# Design review: a minibinder against a TetR C-terminal domain protein

The target was the Transcriptional regulator TetR C-terminal Firmicutes type domain-containing protein from Eubacteriales.

Target sequence: MNSRETPASDRMKERIAACLKCLMETKPLTKISIREITDNCHINRGTFYYHFQDIYSVVKWILEKEAYSYLDAYTTLLTYEDAVRFILDYARSNQYIVKCALDTFAMEELKLFFHKDIHRTIKSLISEIASDRQVSEHYLEFLTNFYSYALVNLLIGWIKNGMKEDDDTIVRQIRTVVSGTINQALKNAEKEHC

Starting binder: SHNLTPEQFEELKSLLYEVMKKGAMAKNPKQADEAKQYFIDVMKKYKKYFSKKDKKEIDALIKDLENVDPDGIQSTIEHNLKLFSELVAQ

In silico complex, binder last:
């Protein structure tokens, strides 16, 4: 009831987000207070709380607005390789936000952020490869989850280890695992009447 | 619908990935405007391969971007990218 969704509301959220990003360039998220944000934005605390429940809500909104919404907009053309590459590019371009998020709130939020589009693109790939195979819908969902969780956790590990490997190396390695192995897994499942 | 060759289709997908990246990662109004112009140029380059009906829709998408206020650029790119990508996928 108390929240308004208007163009003016979105512009204020963007101002608050920009102020938080500026502060995060100089100190970790755990050291940033709401007062610092409101002072930087020249707003009062009431205005902040009208839009966000806490600082973590601002970080979540940044991730959703900057990365998730655009990836979702491209989704009809999106391959799993595109989704992986975008996540790598985003993390490098926004490493302070992503690394601070890892340090301060549950790993679960980042996993959810990455999972939706990776799962969708892997499901699409598996469906194409399985189109003429006699494999249960239950097994197809199992296989989709198997690859999706593996990819998400590989990306999280890459971030935690300092983003050291380059994007092309990571994408190539993932391709060597995904390419051909899905088809072989489906062949095996068909033989076993899964 | 369109009559893109497989090679043209893959080229267009690459360019639209770049539109997505530029739009999502723009950090100031100058970068947002650059992303906008890049998207307009891509649509203008490929419009000729689409049906008469879809050309009209593409023209409307271009006009939306040309007329958007600076603070609405990124949201308009996001919206129009979704619509144009759907035309390409058909």

All structures and effects on binding here came from prediction and are best read as informed guesses, since nothing was measured.

## Helix 1 and the target's aromatic patch

With K13N/G23I/A24I, predicted binding suffered badly. Binder Lys13 had hydrogen-bonded through its backbone to target Tyr74, and Ala24 had nestled against target Tyr70 and Phe86. The candidate could not be placed reliably on the target. Two branched isoleucines may have crowded the rings, but no new contacts were available to confirm this.

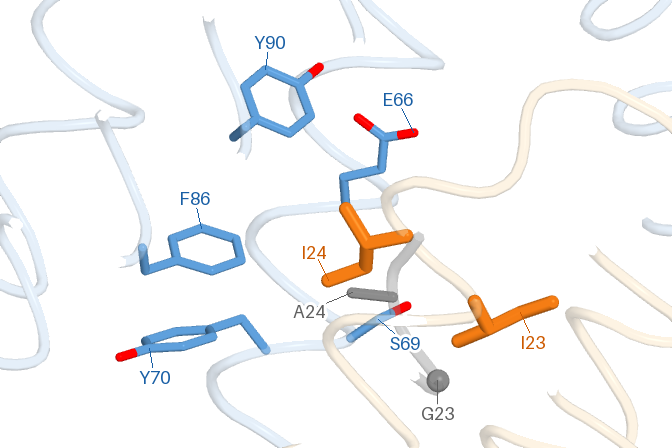
A24I and G23I near target Tyr70, Phe86 and Tyr90, with old side chains gray, new ones orange and target residues blue. Throughout, dashed lines are the polar contacts of just the one model drawn; the text goes by what most predictions agree on, which may be fewer bonds.

The M20A/K27N/L81Y candidate was expected to bind far less tightly than the baseline, still the starting design. Binder Met20 had reached target Tyr70, Leu71, Tyr74 and Phe86, whereas alanine kept only the last two, probably leaving the hydrophobic patch underfilled. Asn27 lacked the lysine's hydrogen bond to the target Ser93 backbone, while Tyr81 met target Tyr74 as leucine had.

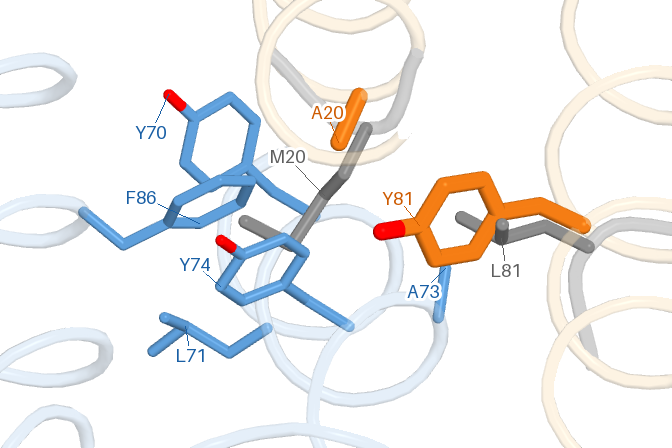
M20A and L81Y among target Tyr70, Leu71, Tyr74 and Phe86.

## Helix 4 and the polar rim

Carrying D71Y/E78Y, the binder was predicted to bind better, and this became the baseline. Tyr78, on helix 4, gave up the glutamate's hydrogen bond to target Ser69 but still lay against Ser69 and Tyr70. Loop residue Tyr71 brushed target Arg11 and Glu14, where aspartate had made no lasting contact. Removing two negative charges near a partly acidic surface may have helped.

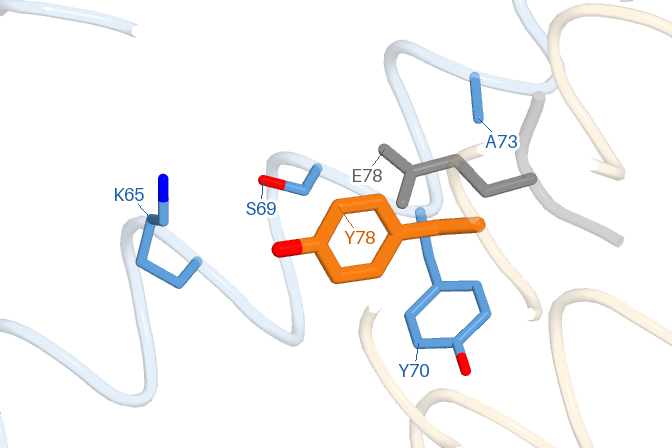
E78Y beside target Lys65, Ser69, Tyr70 and Ala73.

The K27R/L81I candidate was modelled as binding less tightly than the new baseline. Arg27 kept the bond to target Ser93 and added a salt bridge with target Glu25. Ile81 shifted from target Ala73 to Tyr70 and Tyr74, and binder Gln74 lost a hydrogen bond to Tyr70. Disturbed helix 4 packing may have outweighed the new charge pair.

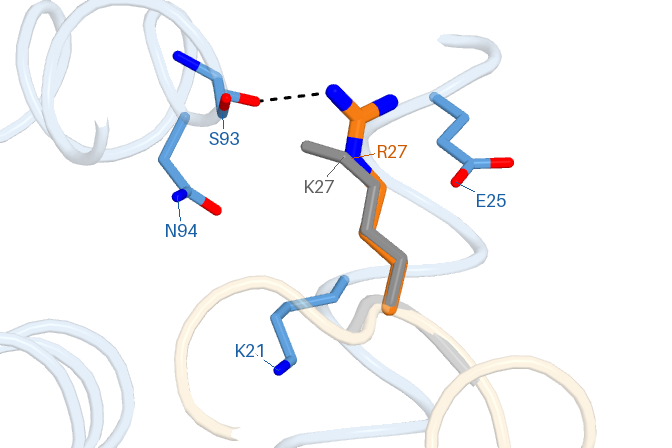
K27R near target Glu25, Ser93 and Asn94.

Introducing M25N/Q74H/I77V improved predicted binding, and all three substitutions were carried forward. Binder Met25 had rested against target Phe86, Asp89 and Tyr90. Asn25 instead hydrogen-bonded to Asp89 and Asn94, apparently suiting the patch's polar edge. His74 retained a hydrogen bond to target Tyr70 and also reached Glu66, while Val77 stayed against Tyr70. The gain could not be assigned to any one substitution.

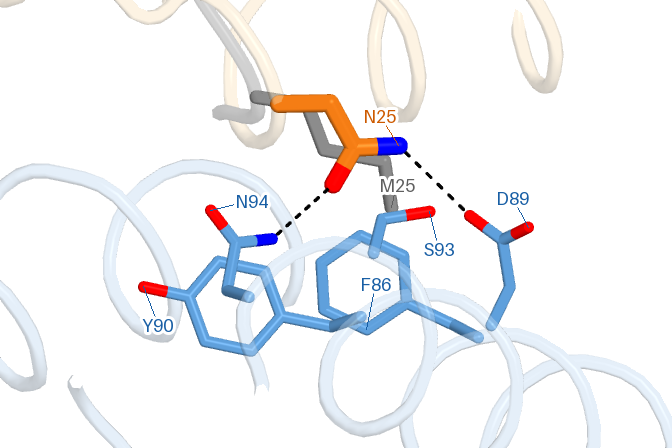
M25N among target Phe86, Asp89, Tyr90 and Asn94.

As for A26V/D69Y/L81A, predicted binding suffered. Val26 preserved a backbone hydrogen bond to target Lys21, but Tyr69 lost the aspartate's contact with target Arg11. Ala81 moved from target Ala73 to Tyr74, while binder Lys13 lost its bond to that tyrosine and Tyr17 lost contact with it. Shrinking Leu81 may have altered how both helices sat.

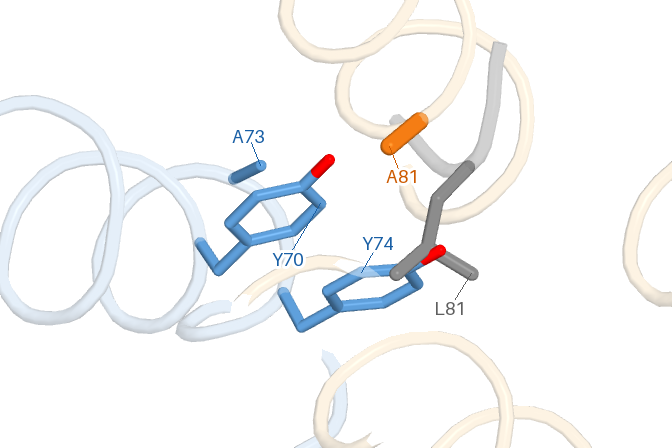
L81A beside target Tyr70, Ala73 and Tyr74.

The E10K/L61Q/S75K candidate was expected to bind more tightly and became the baseline. Binder Lys75 traded the serine's side-chain hydrogen bond to target Glu14 for a salt bridge with Asp10, keeping its backbone bond to Glu14. That charge pairing was the most visible explanation. Lys10 and Gln61 made no persistent target contact, though they could have acted through overall charge or the fold.

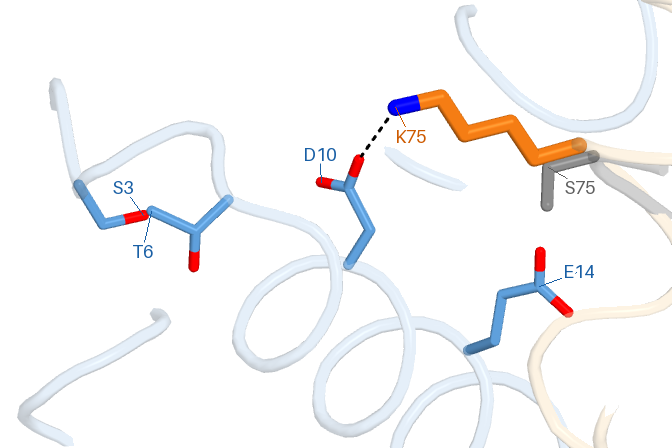
S75K near target Asp10 and Glu14.

Carrying K75G/S85Y/A89G, the binder was predicted to bind far worse. Gly75 forfeited the salt bridge with target Asp10. Tyr85 spread across target Ala73, Tyr74 and Leu77, but lacked the backbone hydrogen bond that Ser85 had made to Thr76. Position 89 remained marginal to the interface. The two glycines probably also destabilized helix 4.

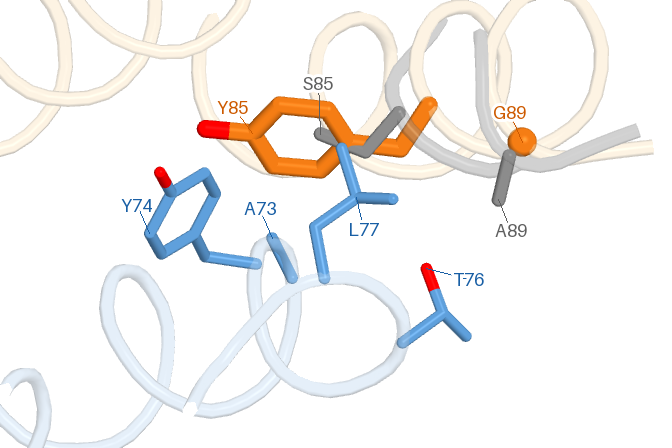
S85Y and A89G near target Ala73, Tyr74, Thr76 and Leu77.

The K27R/H74Q/L81F candidate was modelled as a far weaker binder than the baseline. Arg27 reproduced the lysine's bonds to target Ser93 and Asn94. Gln74, however, only grazed the surface where histidine had fitted against target Glu14, Glu66 and Tyr70, and the Tyr70 hydrogen bond disappeared. Phe81 touched more of the target than leucine had, so extra contact did not guarantee a gain.

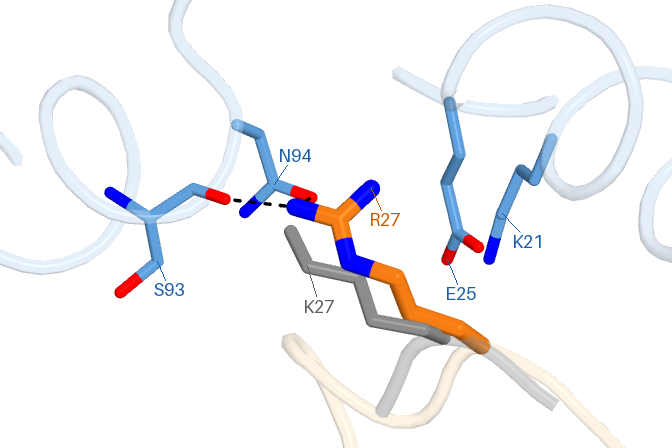
K27R beside target Lys21, Glu25, Ser93 and Asn94.

## The flanking loops and their neighbors

Introducing P29Y/Y78Q left predicted binding about the same, and the baseline was kept. Binder Pro29 had only skimmed target Ala18, and tyrosine found no stable partner. Gln78 still lay against target Ser69 and Tyr70 and added a hydrogen bond to the Lys65 backbone. This suggested that position 78 did not require an aromatic ring.

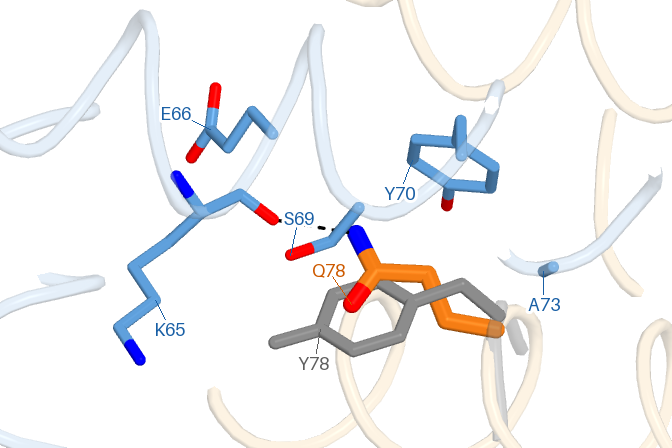
Y78Q near target Lys65, Ser69 and Tyr70.

With N25K/Y71Q/V77F, predicted binding fell sharply. Lys25 replaced the asparagine's hydrogen bonds to target Asp89 and Asn94 with a salt bridge to Asp89, and nearby binder Lys27 lost its bond to Ser93. Gln71 barely reached target Arg11 and Arg15, against which the tyrosine ring had rested. Phe77 stayed on target Tyr70. Both flanks of the interface seemed to loosen.

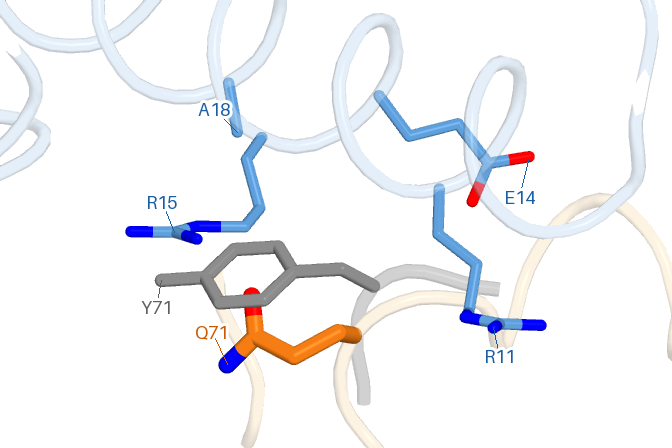
Y71Q facing target Arg11, Glu14 and Arg15.

## Both helices around target Tyr74 and Leu77

The Y17V/A24E/K75L candidate was expected to bind far less tightly than the baseline. Binder Tyr17 had spanned target Tyr74, Asp82 and Phe86 and hydrogen-bonded to the Phe86 backbone, whereas valine reached only Tyr74. Glu24 put a charge against target Phe86 and Tyr90 and lost Tyr70. Leu75 touched target Asp10 but could not form a salt bridge. Each change was a plausible cost.

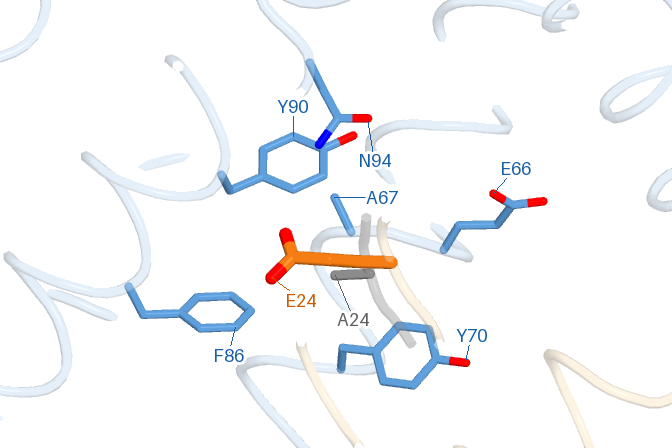
A24E among target Tyr70, Phe86 and Tyr90.

Carrying K13R/K21Y/N25K, the binder was predicted to bind much worse. Arg13 added a salt bridge with target Asp82 and a hydrogen bond to the Leu77 backbone, and Tyr21 stayed against target Asp89. Lys25, though, merely leaned on target Ser93, and binder residues 25 and 27 both lost their hydrogen bonds to the target. As with the earlier N25K candidate, disruption of this polar network was a likely cause.

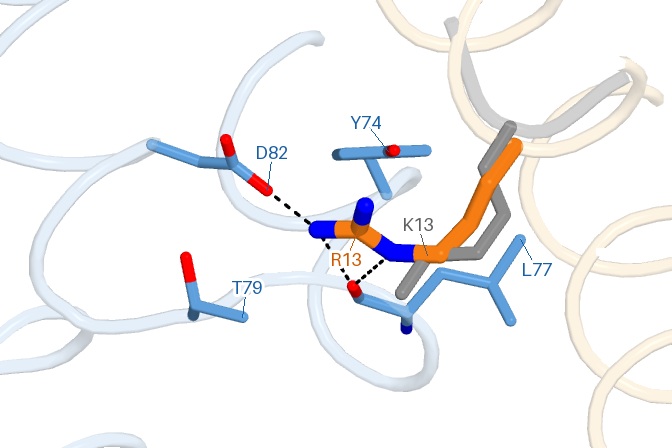
K13R near target Tyr74, Leu77 and Asp82.

The F9I/L81Q candidate was modelled as binding far less tightly. Ile9 lost the phenylalanine's faint contact with target Leu77. Gln81 left target Ala73 for Tyr70 and Tyr74, bringing an amide into hydrophobic surroundings. Binder Lys13 and His74 lost their hydrogen bonds to target Tyr74 and Tyr70, respectively, suggesting a shift across both helices.

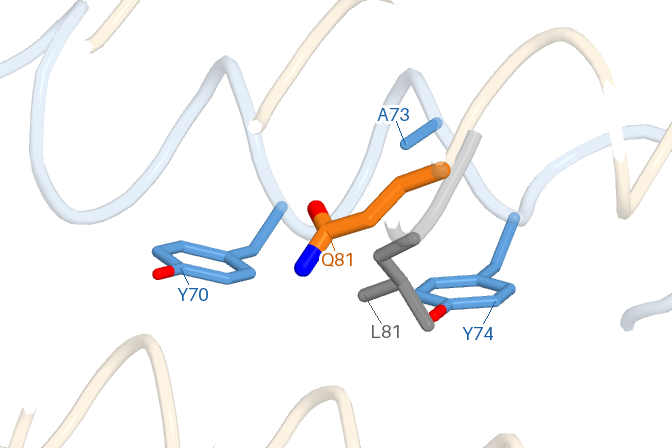
L81Q beside target Tyr70, Ala73 and Tyr74.

Introducing K82I/S85V/V88M brought a steep decline in predicted binding. Ile82 still met target Ala73, and Met88 still met Leu77. Val85 gained target Tyr74 but lost the backbone bond to Thr76, and binder Ala24 lost contact with target Tyr70. These modest changes did not fully explain so large a drop.

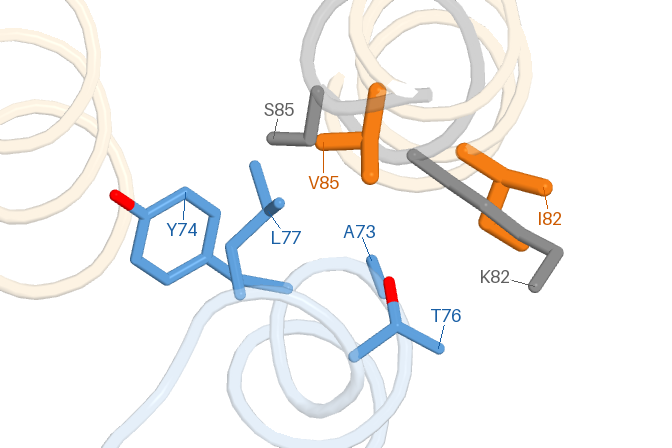
S85V and K82I near target Ala73, Tyr74, Thr76 and Leu77.

## What the target wants from a binder

The best design combined D71Y/E78Y, M25N/Q74H/I77V and E10K/L61Q/S75K. It was predicted to bind far better than the starting design, with a confidently modelled interface.

Final binder: SHNLTPEQFKELKSLLYEVMKKGANAKNPKQADEAKQYFIDVMKKYKKYFSKKDKKEIDAQIKDLENVDPYGIHKTVYHNLKLFSELVAQ

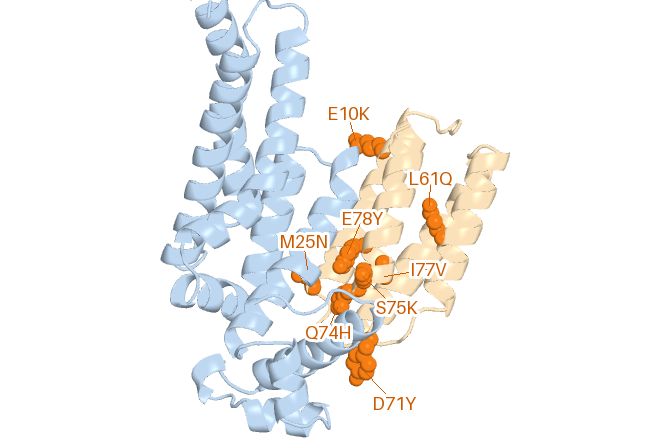
The whole final complex, with the target pale blue, the binder pale orange and side chains that differ from the start as orange spheres.

Because substitutions always came in groups, preferences at single positions are inferences. At the center, the predictions favored binder Tyr17, a long hydrophobic Met20 and a small Ala24 covering the target's aromatic patch of Tyr70, Tyr74, Phe86 and Tyr90. On helix 4, they favored His74 and Val77 against target Tyr70, Leu81 at Ala73, and a small Ser85 beside Thr76 and Leu77. Binder position 78 accepted tyrosine or glutamine.

At the edges, the predictions favored matched polar partners: binder Asn25 and Lys27 for target Asp89, Ser93 and Asn94, and binder Lys75 for target Asp10. They also favored the ring of binder Tyr71 against target Arg11 and Arg15.

The predictions argued against shrinking binder residues 17 or 20, adding bulk or charge at 24, placing lysine at 25, enlarging Ser85 and putting glycines in helix 4. Every candidate that replaced Leu81 fared worse, and new salt bridges did not rescue candidates that lost established packing or hydrogen bonds.